The starting design is a 65-residue minibinder against the protein component of bacterial ribonuclease P.

Target sequence: MIARALRLRRPFEFERVRKQGRSWATPLVVMAVLPNDLEHNRYGFAVGRRIGKATARNRVKRWMREAVRHLHPRLRQGYDIVFIARGAVASPDVTYHQVFDAIATLTARAKLQTAAPAPPASGTRGTPE

Starting binder: QEEEEEEEEREEFKEFIRLFLLNWLENKGEIEFEPGSPISKEEAREMLEDLLNGKFDFEPEPNFQ

Co-folded model of the target and the binder:
């Protein structure tokens, strides 16, 4: 109910992006980060239609979402974060683990990762394929 | 009602991506990555064109909580 009021900063959102926005990229994924005024992160996953057919695009979105779901407990909170797939992700050689590693690298470089908690038991093998 | 709220959230994330791409095109933003090319201006323009023409799939995830 109150979420709309928290997002009524539209008149100066471009200036906020210019001053506070940060971005990082690997060959597979771009990550854009913007501080928010919430106690938690919000995530967006974007795949352009140039990536491929709907099934490939849905797979890539699922891979990125799953990677972030695993990393989320280790991430600093208070940011809006968007992941954008790049064309190289369409290569048939690209796997979920490569996408996971890309996102882990991006969040580490952005200093979004906190202390390393104990890894979940075999949770990473729940790779969506 | 709920469909309207989901559509508004979707539009907010589209706006965030649009502003990010515009900022990149104007200033090249700060991008750090493994050895290799950053997003080129051509790649960024293609993404922006696809976004404006409704050729992006995207999913917001407001929180995993």
């Amino acid at each position: 109910m109150i979420a709309r009021a928290l997002r009524l900063r539209r008149p100066f959102e471009f200036e906020r992006v210019r001053k506070q926005g940060r971005s990082w990229a690997t060959p597979l994924v771009v990550m854009a980060v913007l501080p928010n005024d919430l106690e938690h992160n919000r995530y967006g996953f974007a795949v352009g239609r140039r990536i491929g057919k709907a099934t490939a695009r849905n797979r890539v979105k699922r891979w990125m979402r799953e990677a972030v779901r695993h990393l989320h407990p280790r991430l600093r909170q208070g940011y809006d974060i968007v992941f954008i797939a790049r064309g190289a992700v369409a290569s048939p050689d690209v796997t979920y683990h490569q996408v996971f590693d890309a996102i882990a690298t991006l969040t580490a470089r952005a200093k979004l990762q906190t202390a390393a908690p104990a890894p979940p038991a075999s949770g990473t093998r729940g790779t969506p394929e | 009602q709920e469909e309207e709220e989901e559509e508004e959230e979707r539009e907010e994330f589209k706006e965030f991506i649009r502003l990010f791409l515009l900022n990149w095109l104007e200033n090249k933003g700060e991008i750090e990555f493994e050895p290799g090319s950053p997003i080129s201006k051509e790649e960024a323009r293609e993404m922006l064109e696809d976004l404006l023409n409704g050729k992006f799939d995207f999913e917001p995830e407001p929180n995993f909580q």

The binder's first helix lays F13, F16, I17 and F20 on the target's sheet, around A32, V82 and I84. A loop and a second helix follow, with the acidic E43 and D50 meeting target R86 and R50. A binder strand then pairs with the target's backbone at Y43, F45 and V47, and binder F64 rests near target V68 and H72.

All structures and binding outcomes here come from computation, not measurement. Each candidate carries mutations in the binder and is compared with the template, the best design up to that point.

## Candidate 1

The combination E12->K, F13->E, N23->Q and F58->Y is predicted to bind worse. No reliable pose emerges, so the new contacts are unknown. In the template, F13 lies against target R42, Y43, G44 and V82, and F58 against A46. Placing a charge in the largely nonpolar F13 site is a plausible cause, though it is not tested alone.

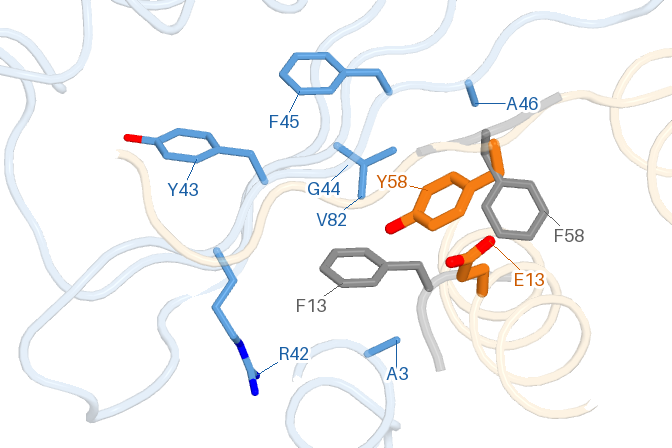
F13->E and F58->Y near target Y43, G44, A46 and V82, with old side chains gray, new ones orange and target residues blue. These views use one predicted model apiece and draw its polar contacts as dashes; the text follows the consensus of the predictions, so the two can differ.

## Candidate 2

With E12->Y, I17->L, E43->A and D50->S, computed binding is essentially unchanged. Y12 finds target L8 and hydrogen-bonds to D80, while L17 keeps target I84 but leaves V82. The salt bridges to target R86 and R50 disappear, so they are either dispensable here or offset by the gains.

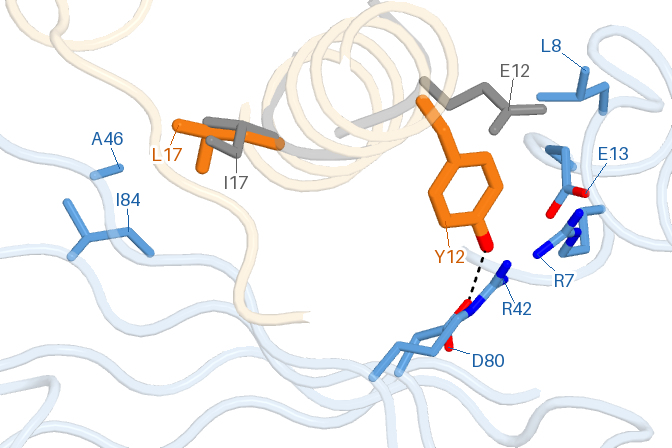
E12->Y and I17->L beside target L8, D80 and I84.

## Candidate 3

E12->Q, F33->Q, F64->Y and Q65->Y together rank level with the template. Q33 gives up the phenylalanine's contacts with target A25 and R109, suggesting that this loop does not need a ring. Y64 retains target Y43, V68 and H72 but loses R65 and R69. Q12 and Y65 make little or no contact.

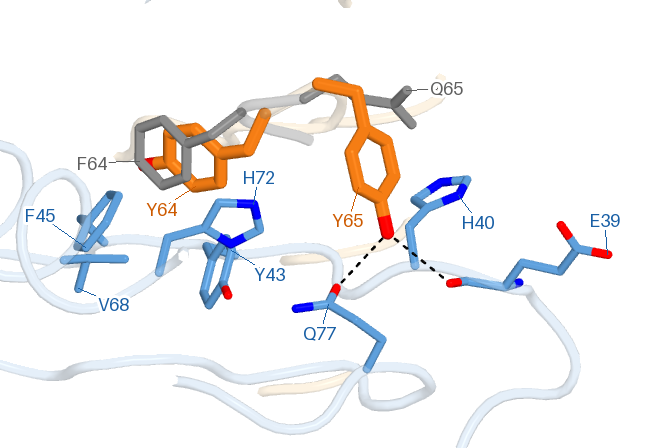
F64->Y and Q65->Y with target Y43, V68 and H72.

## Candidate 4

The calculation disfavors E12->D, D50->W, F56->M and E59->I, and yields no dependable pose. The set removes salt bridges to target R50 and R65 and replaces the ring lying along target A46 to G48. Which change matters cannot be resolved.

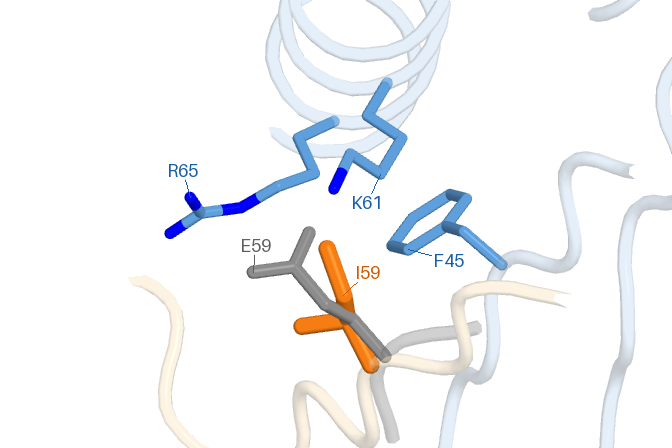
E59->I near target F45, K61 and R65.

## Candidate 5

I31->M and F56->L leave the ranking about the same. M31 holds target S23 but releases W24, and L56 covers target A46 and V47 without reaching G48 or I84. A smaller hydrophobic side chain seems adequate at this end of the binder's strand.

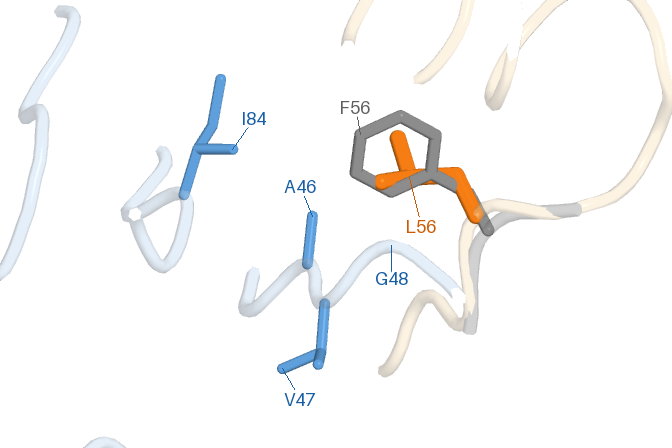
F56->L against target A46, V47, G48 and I84.

## Candidate 6

F33->S with I39->L is predicted to bind better and becomes the template. S33 only grazes target A25 and R109, which the phenylalanine contacted, and L39 sits on target V30 as the isoleucine did. The contacts do not explain the gain, although the loop may settle more easily with these side chains.

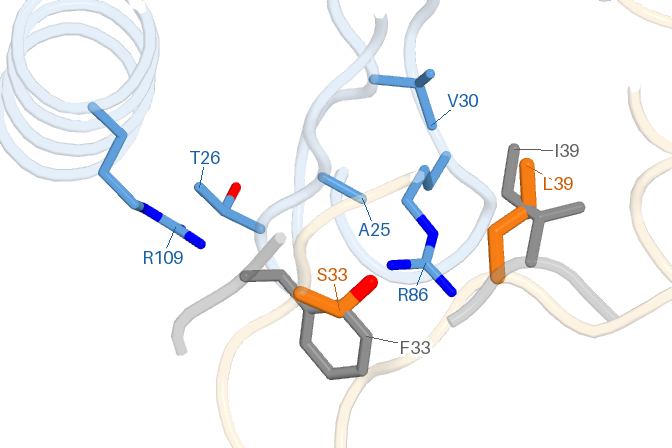
F33->S and I39->L with target A25, V30 and R109.

## Candidate 7

Computed binding goes up with G36->D, K55->E, F56->M and P62->S, and all are carried forward. E55 preserves the backbone hydrogen bond to target R49 while replacing a like charge with an opposite one, which may suit this basic surface. M56 lies on target A46 and G48, dropping V47 and I84. S62 makes firmer contact with target R42 than the proline did, and D36 has no stable partner.

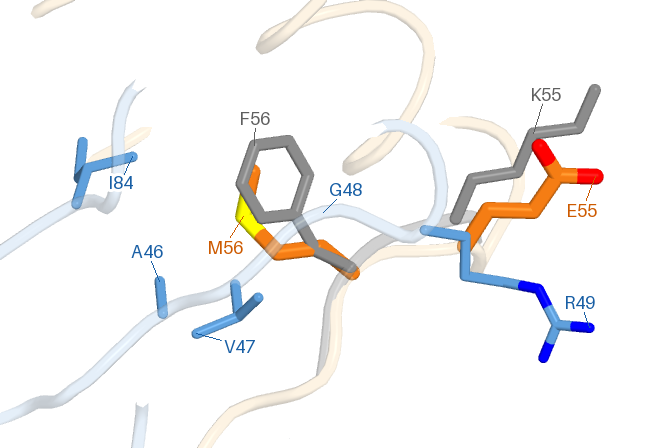
F56->M and K55->E along target A46 to R49.

## Candidate 8

The pair E43->L and E59->S ranks far worse. L43 still touches target R86 but cannot form its salt bridge. S59 keeps the backbone pairing with target F45 and loses the salt bridge to R65. Binder backbone hydrogen bonds to target R86 and R50 also lapse. Since candidate 2 tolerates losing E43, that charge alone is an unlikely explanation.

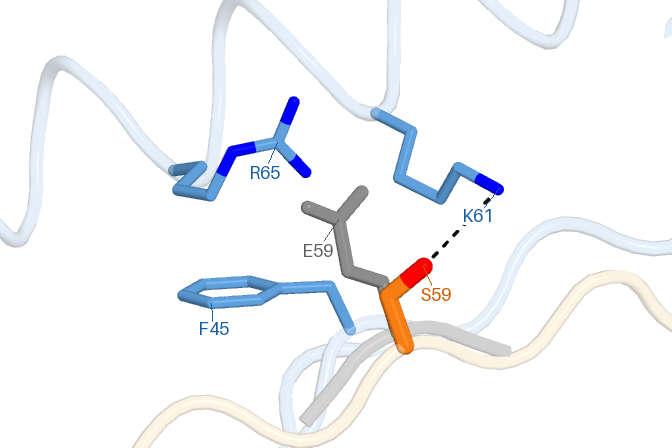
E59->S beside target F45, K61 and R65.

## Candidate 9

E15->D and P38->D make no appreciable difference to predicted binding. Position 15 only skims the target with either acid. Position 38 hydrogen-bonds to target R86 through its backbone, which aspartate can do as well as proline.

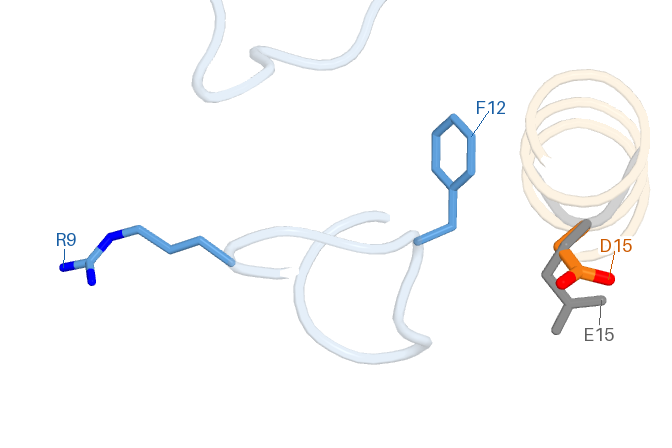
E15->D near target R9 and F12.

## Candidate 10

P38->K and D50->E are favored by the calculation and enter the template. K38 maintains the backbone bond to target R86. E50 keeps the salt bridge to target R50 and, being longer than aspartate, also reaches the backbone of R49 and R50. These new hydrogen bonds are a likely source of the gain, though the mutations are not separated.

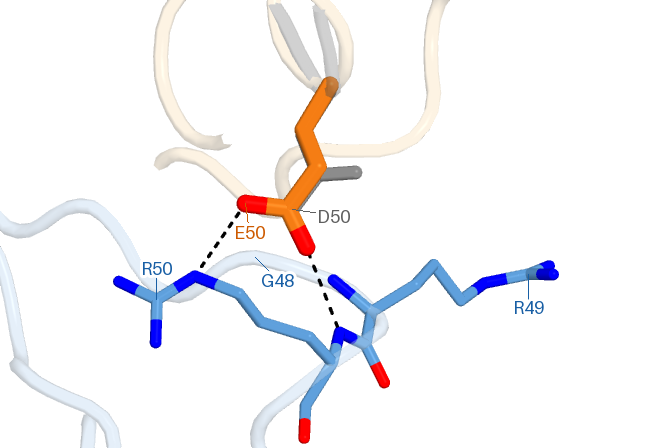
D50->E with target G48, R49 and R50.

## Candidate 11

Computed binding holds steady with E9->L, L19->F, D57->E and E59->A. L9 stays on target R42, and F19 stays on target F14 and V17 while trading R9 for E13. A59 loses the salt bridge to target R65, but E57 adds one to K61, perhaps in compensation. Both strand positions keep their backbone pairing.

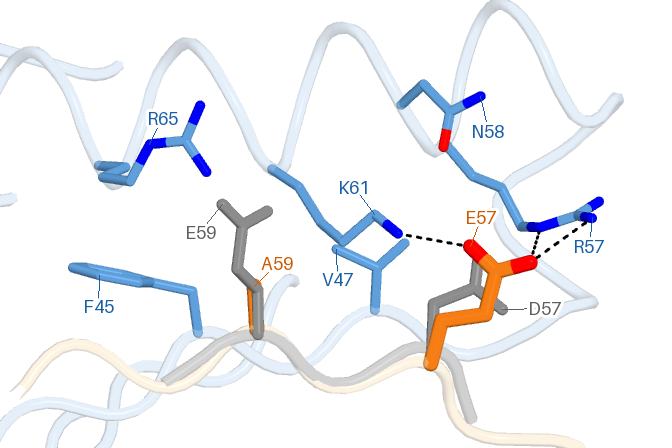
D57->E and E59->A with target F45, V47, R57, K61 and R65.

## Candidate 12

K38->E with F58->Y is predicted to bind far worse. E38 retains the backbone bond to target R86. Y58 touches only target A46, whereas the phenylalanine also covered G44 and F45. Its hydroxyl may fit poorly against the sheet, in line with candidate 1, but the charge reversal at 38 could contribute.

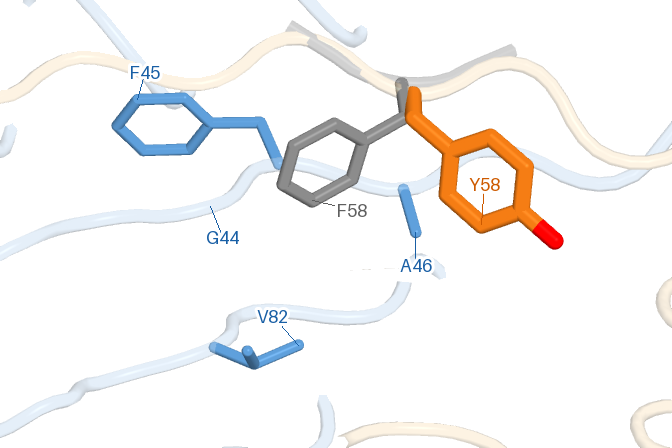
F58->Y over target G44, F45 and A46.

## Candidate 13

Computed binding falls sharply with F16->W and L39->F. W16 keeps the phenylalanine's partners and extends to target D80 and I81, while F39 adds target R86 to V30. Meanwhile the binder's loop loses contact with target A25 and T26. The larger rings may be prying it away.

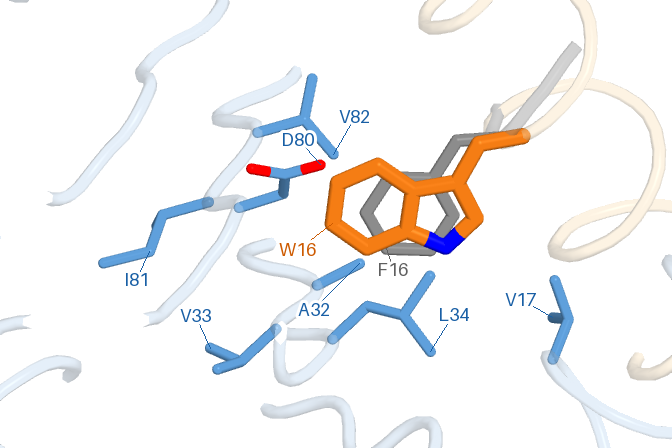
F16->W among target V17, A32, L34, D80 and V82.

## Candidate 14

E15->K, F20->M, L39->F and M47->G are strongly disfavored by the calculation. The pose shifts. M20 leaves target S23, V30 and I84, which F39 now touches, and G47 has no side chain to cover target I84 and R86. K15 gains a salt bridge to target E13, but this apparently cannot make up for the disturbed hydrophobic center.

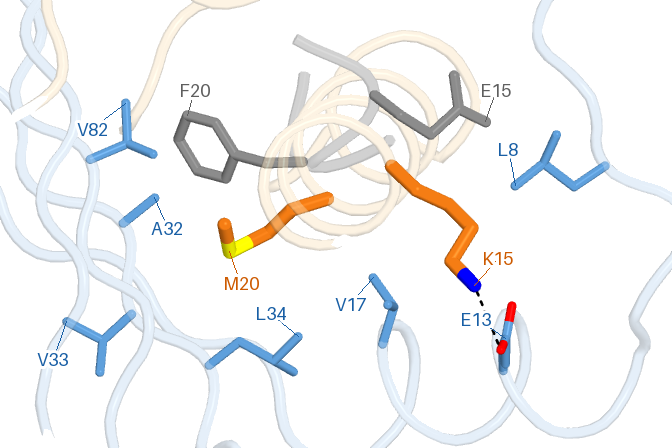
F20->M and E15->K with target E13, A32 and L34.

## Candidate 15

The set E15->D, K38->D, E55->Y and M56->W ranks far worse. Y55 loses the backbone hydrogen bond to target R49, as does binder E50 its own bond to that backbone, and W56 keeps target A46 but not G48. D15 and D38 change little in their contacts and are tolerated in candidate 9, so crowding at the start of the binder's strand is the likelier cause.

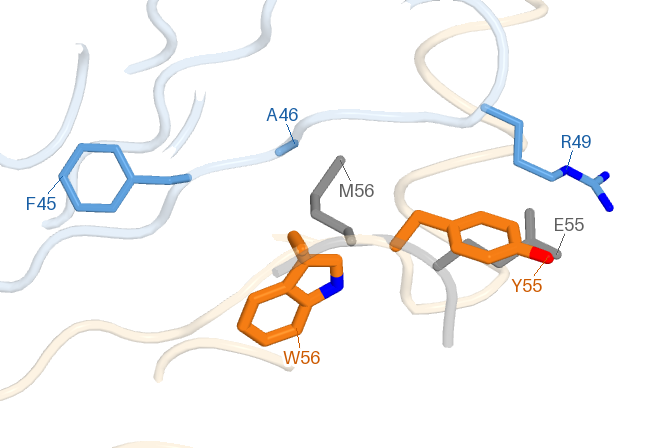
M56->W and E55->Y near target A46 and R49, with the old binder laid onto the new pose.

## Candidate 16

E6->K, W24->Y, S37->G and F58->V are predicted to bind better and form the new template. Neither position 6 nor 24 has a stable target contact before or after. G37 leaves target T26 and P27 but keeps its backbone bond to R86, and V58 only brushes the strand that the phenylalanine covered. Binder L39 now reaches target R86, D57 pairs with target K61, and E61 meets target F45. Smaller side chains may let these neighbors settle, and valine suits a strand, but no mutation is isolated.

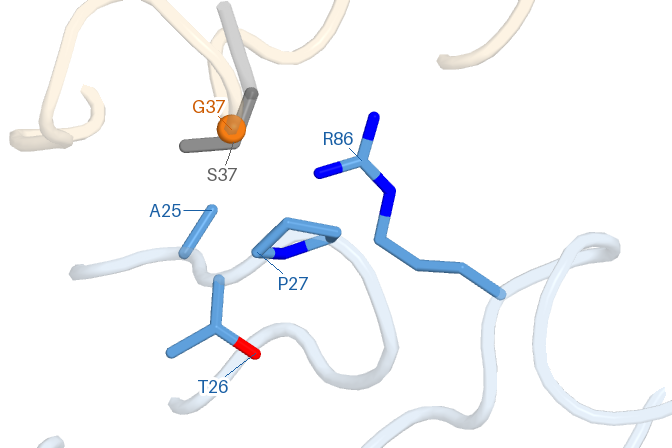
S37->G beside target T26, P27 and R86.

## Candidate 17

F16->L and E46->P rank about even with the template. L16 keeps only target L34 from the ring's broad site, while binder F20 moves from target V30 and I84 toward V17, possibly filling in. P46 touches target R50 without the glutamate's salt bridge.

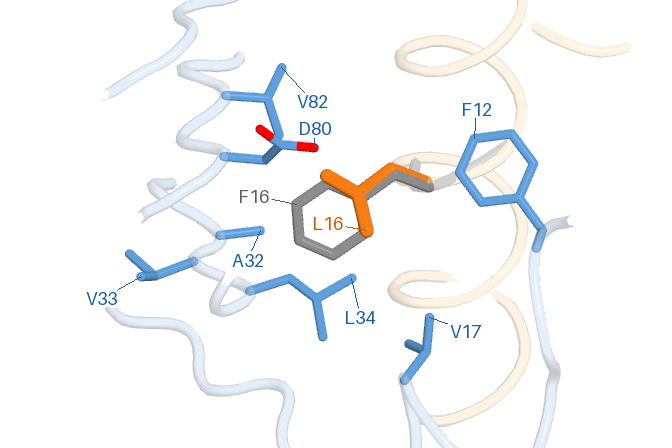
F16->L among target V17, A32, L34 and V82.

## Candidate 18

Computed binding goes down with F16->Q, L19->I, I31->R and E59->V. Q16 touches target L34 and hydrogen-bonds to D80, but leaves V17, A32 and V82. R31 exchanges packing along target S23 to A25 for a hydrogen bond to S23, and binder E32 loses its backbone pairing there. I19 still covers target F14 and V17, and V59 still pairs with F45. The polar replacements at packing sites are the more probable causes.

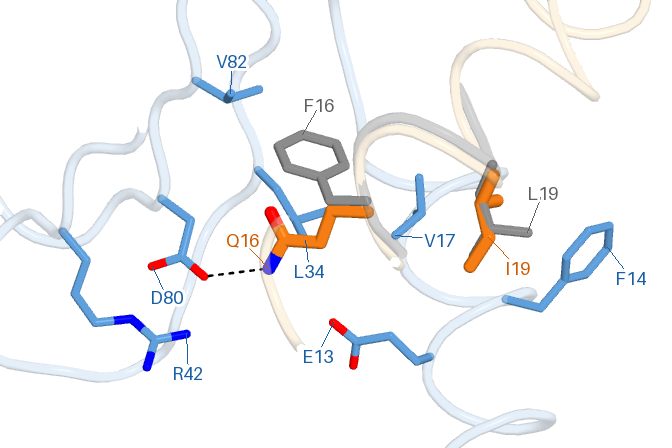
F16->Q and L19->I with target F14, V17, L34 and D80.

## Candidate 19

E9->D and E12->V leave predicted binding much as it is. D9 preserves the salt bridge to target R42, whereas V12 loses its own and makes only glancing contact. One acid beside this arginine may be enough.

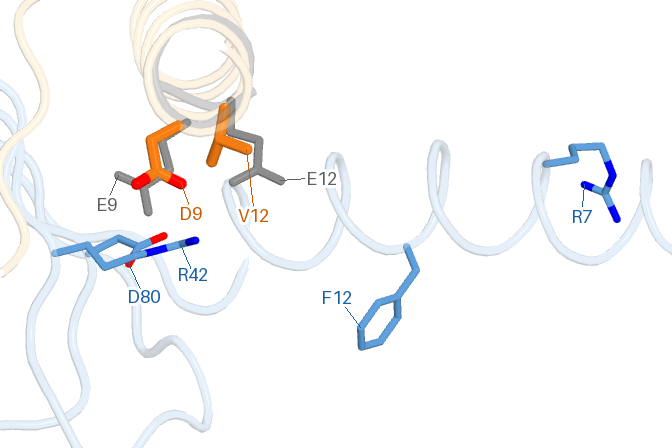
E12->V and E9->D near target R42 and D80.

## What the predictions favor

The best design is candidate 16, which also carries the mutations of candidates 6, 7 and 10. It is predicted to bind far better than the start, with a confidently modelled interface.

Final binder: QEEEEKEEEREEFKEFIRLFLLNYLENKGEIESEPDGKLSKEEAREMLEELLNGEMDVEPESNFQ

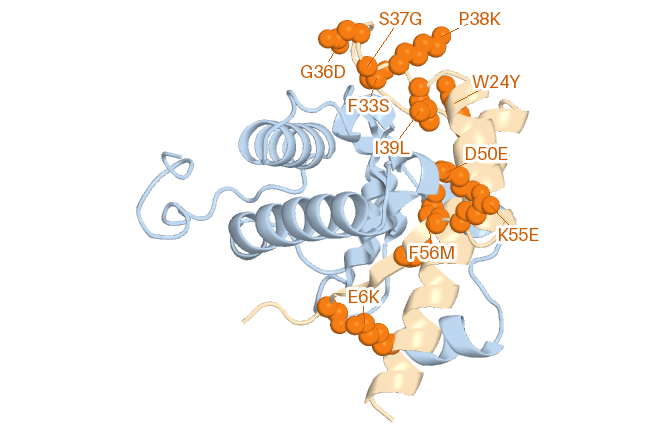
The final complex, with the target pale blue, the binder pale orange and side chains that differ from the start as orange spheres.

The predictions favor hydrophobic side chains at binder positions 13, 16, 17, 20, 39 and 47, covering the target's sheet around V30, A32, V82 and I84. Fit appears to matter more than size. Position 16 accepts phenylalanine or leucine, and 39 is well served by leucine. At the far end, binder 64 takes phenylalanine or tyrosine against target Y43, V68 and H72.

Backbone pairing is the other constant: binder 55, 57, 59 and 61 with target R49, V47, F45 and Y43, and binder 32 with target S23 and A25. The favored design has moderate side chains along the strand, M56 and V58, and small ones in the loop, S33 and G37. Acids face the target's basic rim, notably E50 at the R49 and R50 backbone, though several individual salt bridges can be lost or traded.

Changes to avoid, each seen only alongside other mutations, are extra bulk (W16, F39, Y55, W56, Y58), polar residues at packing sites (E13, Q16, R31), and thinning the hydrophobic center at 20 and 47.